# Fitting a nanobody to proteasome assembly chaperone 3

The surface this nanobody covered on proteasome assembly chaperone 3, from the green algal order Sphaeropleales, was mostly helical, with a loop and a little strand alongside. It mixed hydrophobic side chains with polar and charged ones.

Target: MSTASSSIPAGFPVAVKSVAVDIDGLATDIIINTYLDAIVLIASQLGTMGTIIQAKQDATFEGKTTFSTSVLVGKRDEPLLTVAARQLVEHANSKGITKPLLCCLAFKEHTLETVKQLLAVVKEQQLL

Starting nanobody: EVQLVESGGGLVQAGGSLRLSCVASGITVSTNYMAWYRQPPGNERDWVATIYGDGPDYADSVKGRFTVSRDNAKNTLYLQMNSLEPEDTATYYCWDYDSKIWGQGTLVTVSS

A model of the two together, with the target as the first chain:
């Protein structure tokens, strides 16, 4: 029986974008999976388990849009990864995206340069 | 030349409050990735809070008690510390991720 016919495959539309780039001289896979109710962004060096951070738009307060981040899995003492997730969801929101963003970030080193390179790739490749 | 100058440290009783200031020159506080760190006696520096734009993030140990803010006109970063505990005793440092410059630190001692 064909593999395509049997299951509800994705069941819902899923847009997938991916690139392979070097960040800090290391091979890095960046994958964006768009689901009906969320976007999953994976940025991985070495294919290891990383930190999972949810970033989302808050309810509008006094006409101002704010964003929240929560570490769901991994170390909580990685402040630059939290900054990356916040910047990514703010960028997505500037493009009209209001879905929550799940960021799975696994880098060998967590520096401001790593964060800036990740953000630059996402913007330049129009992944969000 | 980039300089970060912390002030506002001192001796305070447990449950008290202090506000630390970090006056910056050679950089722009409103646009840079900046942080507060602290170094307890005999220990390594620990992250306290980070701010970029209007979105601060805090270490779990200080959430709800500490608040980071900026005064852009004075090019100054603040750390408001409330409900201080003896475990908050440390030298507090301002850090600019963009220029990789530390301030000199300001000592906070919390007595029981």
């Amino acid at each position: 029986m064909s593999t395509a016919s049997s299951s509800i495959p994705a069941g819902f539309p899923v847009a997938v974008k991916s690139v392979a780039v070097d960040i800090d001289g290391l091979a890095t896979d960046i994958i964006i999976n768009t689901y009906l109710d969320a976007i999953v962004l994976i940025a991985s060096q070495l294919g290891t388990m990383g930190t999972i951070i949810q970033a989302k738009q808050d309810a509008t307060f006094e006409g101002k849009t704010t964003f929240s981040t929560s570490v769901l899995v991994g170390k909580r003492d990685e402040p630059l990864l939290t900054v990356a997730a916040r910047q990514l969801v703010e960028h997505a929101n500037s493009k009209g995206i209001t879905k929550p963003l799940l960021c799975c970030l696994a880098f060998k080193e967590h520096t401001l340069e790593t964060v800036k390179q990740l953000l630059a790739v996402v913007k330049e490749q129009q992944l969000l | 030349e980039v300089q970060l100058v912390e002030s506002g440290g001192g001796l305070v009783q447990a449950g008290g409050s202090l506000r630390l200031s970090c006056v910056a020159s050679g950089i722009t506080v409103s646009t840079n990735y900046m942080a507060w760190y602290r170094q307890p006696p005999g220990n390594e520096r620990d992250w306290v809070a980070t701010i970029y734009g209007d979105g601060p993030d805090y270490a779990d140990s200080v959430k709800g008690r500490f608040t980071v803010s900026r005064d852009n006109a004075k090019n100054t970063l603040y750390l408001q510390m409330n409900s201080l505990e003896p475990e908050d005793t440390a030298t507090y440092y301002c850090w600019d991720y963009d220029s990789k410059i530390w301030g000199q630190g300001t000592l906070v001692t919390v007595s029981s």

Every structure and binding effect here was computed, and none should be taken as a laboratory result. Each candidate was made from the best design so far, the baseline, and compared with it. Numbering runs sequentially along each chain, with no antibody scheme applied.

## P56->A

P56 sat in the binder's CDR2, with unknown contacts because the starting design could not be placed reliably. Relative to the start, alanine made the predicted interaction stronger and became the baseline. A56 only grazed target R86, so the benefit may have come from freeing the backbone of proline's constraint.

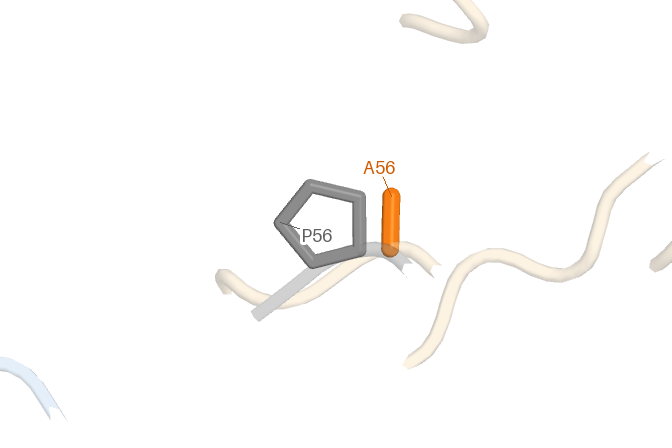
P56->A, with the old side chain gray and the new one orange; target residues, blue in other close-ups, are too distant to draw. These views use one predicted model apiece and draw its polar contacts as dashes; the description keeps to bonds found in a majority of the models.

## Y52->H/Y97->L

In CDR2, Y52 lay against target V83 and R86, hydrogen-bonding to the latter. In CDR3, Y97 touched target L80 and L112. The pair greatly weakened predicted binding, leaving no dependable placement. Shrinking both side chains may have cost too much hydrophobic contact.

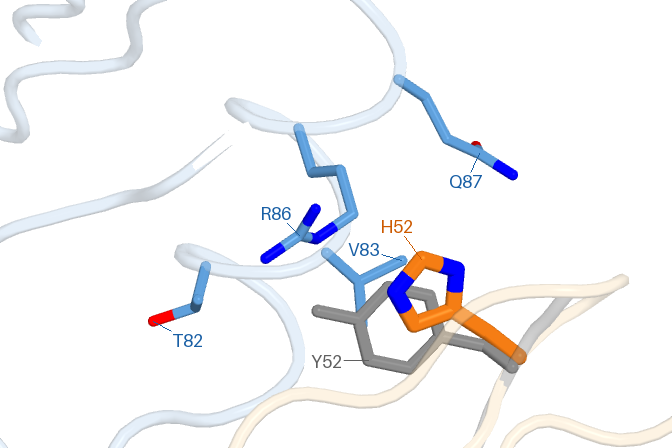
Y52->H beside target T82, V83, R86 and Q87.

## A56->D/S99->N

A56 brushed target R86, while S99 in CDR3 made no lasting contact. With these swaps, affinity was expected to increase, and both were kept. D56 still only skimmed R86 and N99 held nothing consistently, so the contacts did not explain the gain.

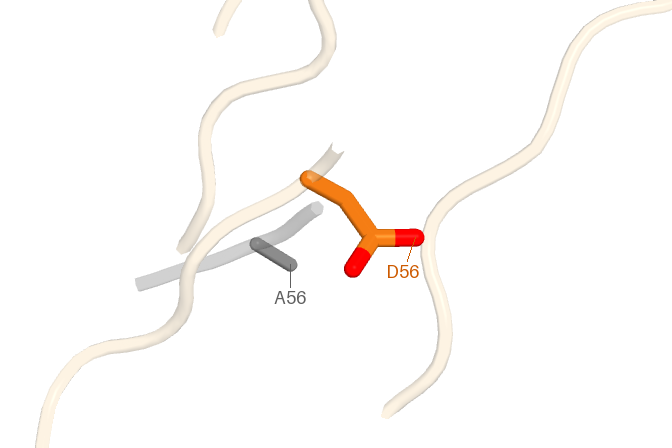
A56->D, with no target residue near enough to draw.

## D98->S

D98 in CDR3 rested on target L112 and formed a salt bridge with K116. Against the baseline, serine made the modelled interaction far weaker, with no reliable binding position. The likely cause was losing the negative charge opposite that lysine.

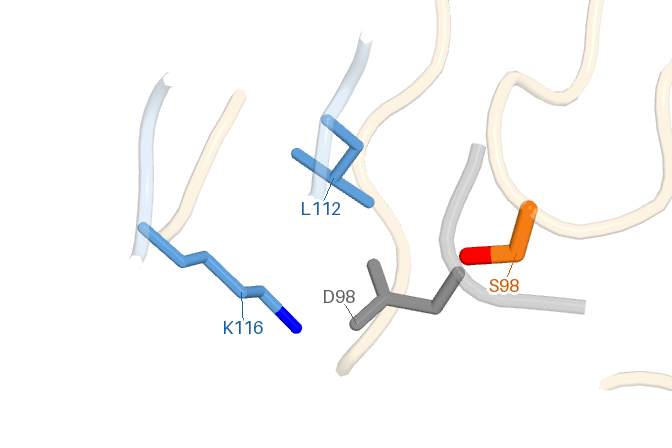
D98->S beside target L112 and K116.

## D57->W/D98->M

D57 in CDR2 hydrogen-bonded to target T82 and paired with R86, while D98 paired with K116. These swaps sharply weakened predicted binding, and the complex became uncertain. Removing both salt bridges was a plausible reason, though tryptophan's bulk could also have mattered.

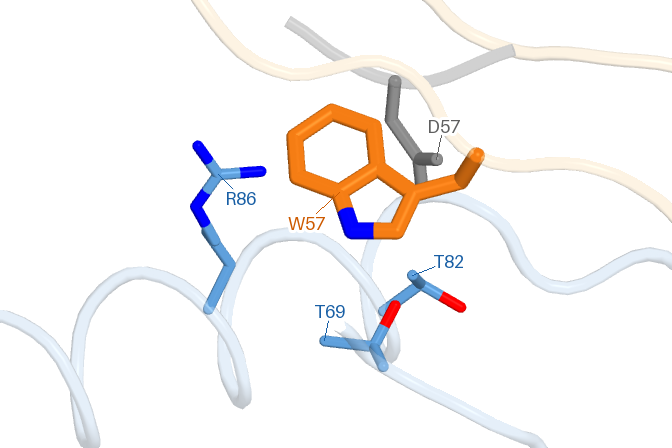
D57->W beside target T69, T82 and R86.

## D56->N/Y97->H

D56 lay at the fringe of target R86, and Y97 covered L80 and L112. Here affinity was expected to fall steeply, and no convincing complex emerged. The more polar histidine may have suited those leucines poorly, but its effect was inseparable from the lost charge at 56.

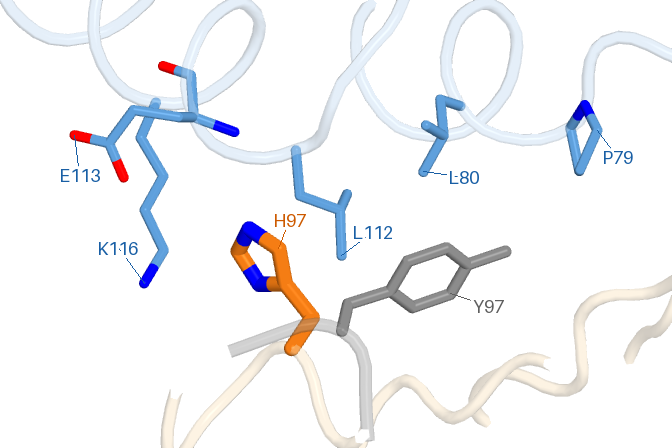
Y97->H beside target P79, L80, L112, E113 and K116.

## Y52->Q

In this baseline, Y52 leaned on target V83 and Q87. Glutamine made the predicted interaction weaker by comparison. Q52 hydrogen-bonded to Q87 but gave up V83. Elsewhere, binder Y97 lost L112, and D57 traded its hydrogen bond with T82 for simple contact. The new bond apparently could not repay those losses.

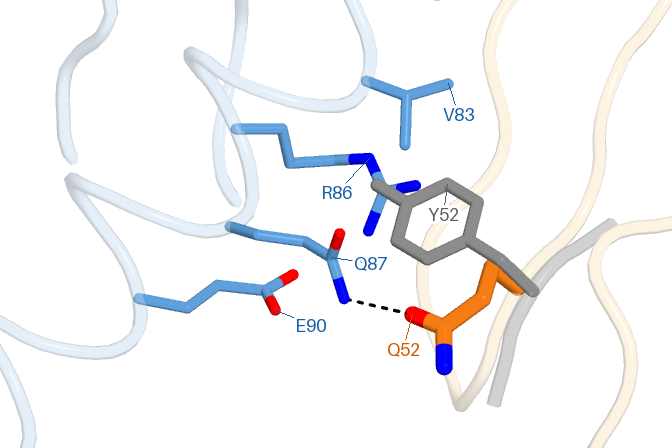
Y52->Q beside target V83, R86, Q87 and E90.

## Y97->M

Y97 spanned target L80 and L112. Methionine greatly weakened predicted binding, and the nanobody could not be placed with confidence. In this baseline, a slimmer hydrophobic chain seemingly could not replace the broad ring.

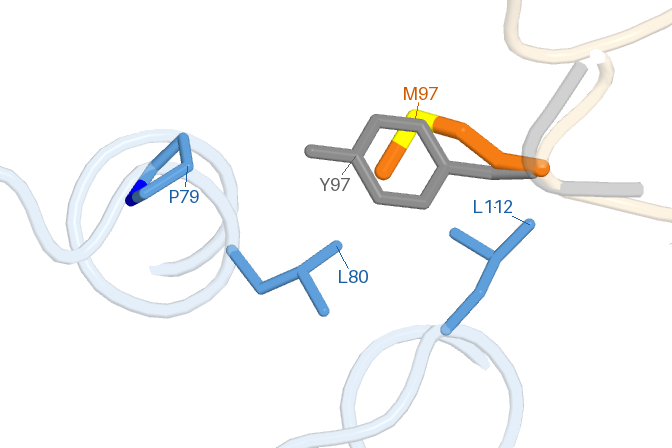
Y97->M beside target P79, L80 and L112.

## Y97->L/D98->Q

These CDR3 neighbors together touched target L80, L112 and K116. With both replaced, expected affinity dropped heavily and the binding position became unclear. Glutamine, like serine and methionine before it, could not form the K116 salt bridge, though losing the ring may have contributed too.

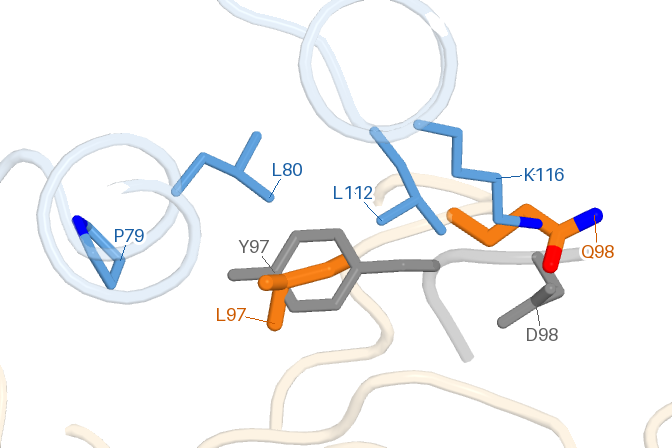
Y97->L/D98->Q beside target P79, L80, L112 and K116.

## T50->N/Y52->R

T50 and Y52 in CDR2 both touched target V83, and Y52 also reached Q87. Compared with the baseline, the pair made the computed interaction far weaker, with no trustworthy arrangement. Both replacements were probably poor partners for valine, and arginine brought positive charge near target R86.

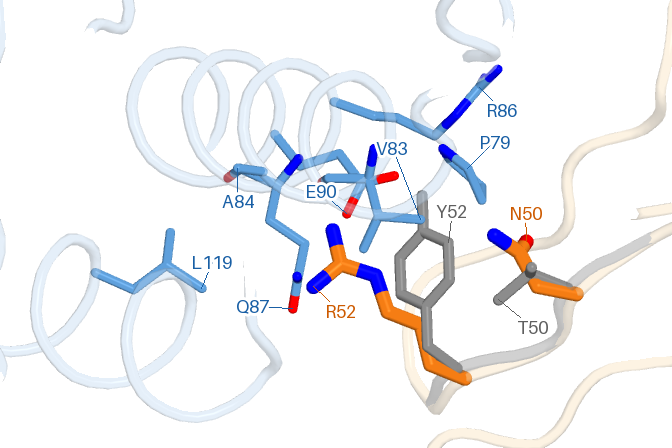
T50->N/Y52->R, overlaid on the earlier pose, beside target P79, V83, A84, R86, Q87, E90 and L119.

## Y52->K/Y97->D

Y52 covered target V83 and Q87, and Y97 covered L80 and L112. The swaps severely weakened predicted binding, and no clear placement survived. Putting charges against two largely hydrophobic spots probably meant shedding water for little return.

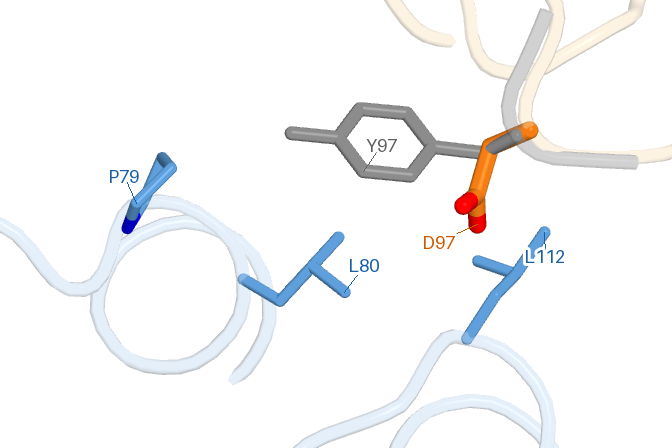
Y97->D, overlaid on the earlier pose, beside target P79, L80 and L112.

## Y52->Q/Y97->M

The same two tyrosines still rested on the target, Y52 on V83 and Q87, and Y97 on L80 and L112. With this combination, affinity was expected to increase, although each swap had lost alone. Both entered the baseline.

Q52 hydrogen-bonded to Q87, and M97 touched L80. Binder W47 gained contact with target D77, while D57 settled against T82 and R86, giving up its hydrogen bond to T82. Perhaps replacing both rings allowed a slightly different seating that neither swap could support alone.

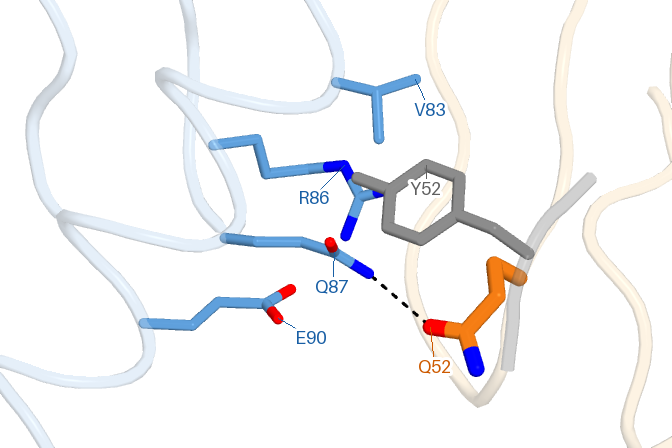
Y52->Q beside target V83, R86, Q87 and E90.

## D56->S

D56 had only glancing contact with target R86. Relative to the baseline, serine made the predicted interaction stronger and was carried forward. S56 was just as peripheral, leaving the gain unexplained by contacts, but a negative charge evidently was not required here.

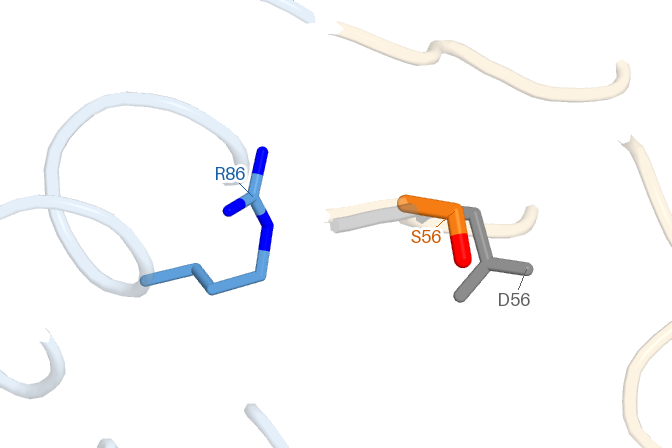
D56->S beside target R86.

## D57->V

D57 lay against target T82, V83 and R86, forming a salt bridge with the arginine. Valine weakened predicted binding. It touched all three residues but lost the bridge, and binder A59 lost contact with target D77. Charge therefore seemed to add something beyond a good fit.

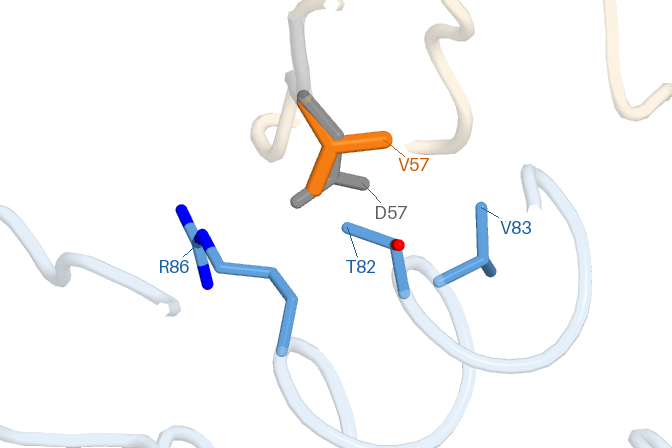
D57->V beside target T82, V83 and R86.

## M97->I

M97 rested on target L80. With isoleucine, affinity was expected to decrease sharply, and the model found no secure placement. Hydrophobicity alone was apparently insufficient, and the shorter, branched side chain may have lacked methionine's reach and flexibility.

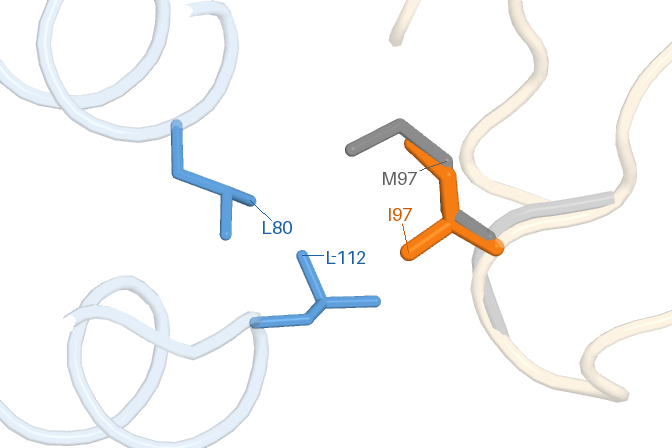
M97->I, overlaid on the earlier pose, beside target L80 and L112.

## D57->K

D57 again started against target T82 and V83, paired with R86. Lysine made the modelled interaction far weaker than the baseline's, leaving the complex unresolved. Where valine had merely removed an attraction, lysine probably added repulsion from R86.

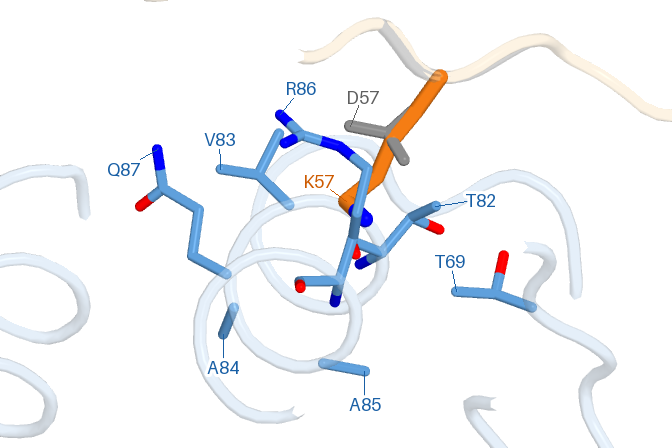
D57->K, overlaid on the earlier pose, beside target T69, T82, V83, A84, A85, R86 and Q87.

## The best design

The best design carried Y52->Q/P56->S/Y97->M/S99->N. Its predicted binding was far stronger than the start's, and its interface was modelled with confidence.

Final nanobody: EVQLVESGGGLVQAGGSLRLSCVASGITVSTNYMAWYRQPPGNERDWVATIQGDGSDYADSVKGRFTVSRDNAKNTLYLQMNSLEPEDTATYYCWDMDNKIWGQGTLVTVSS

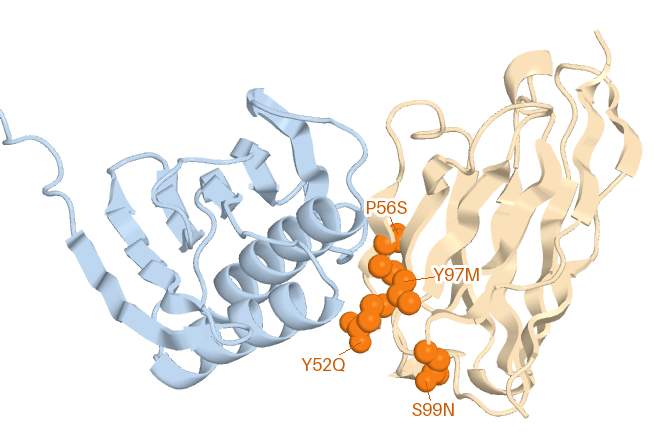
The final complex, with the target pale blue, the binder pale orange and side chains changed from the start as orange spheres.

## What this target wants

The predictions favored two acidic anchors on the binder: D57 facing target R86, and D98 facing target K116. Between them lay hydrophobic contacts, with binder T50 on V83 and M97 on L80, while Q52 hydrogen-bonded to Q87. Positions 52 and 97 worked as a pair, with glutamine and methionine preferred together, two tyrosines next, and either mixture worse. At the edge, position 56 did best with a small serine.

Several untested binder residues also carried the modelled interface. The aromatic Y33 in CDR1 touched target V83, Q87, L112 and K116 and hydrogen-bonded to Q87, while framework W47 covered D77, P79 and T82. Binder A59 touched D77, D60 made a backbone hydrogen bond with it despite their like charges, and K63 hydrogen-bonded to the backbone of T69.

The predictions argued against neutralizing either anchor, placing positive charge near target R86, or putting polar or branched aliphatic side chains at binder position 97, although several of those swaps were tried only in pairs.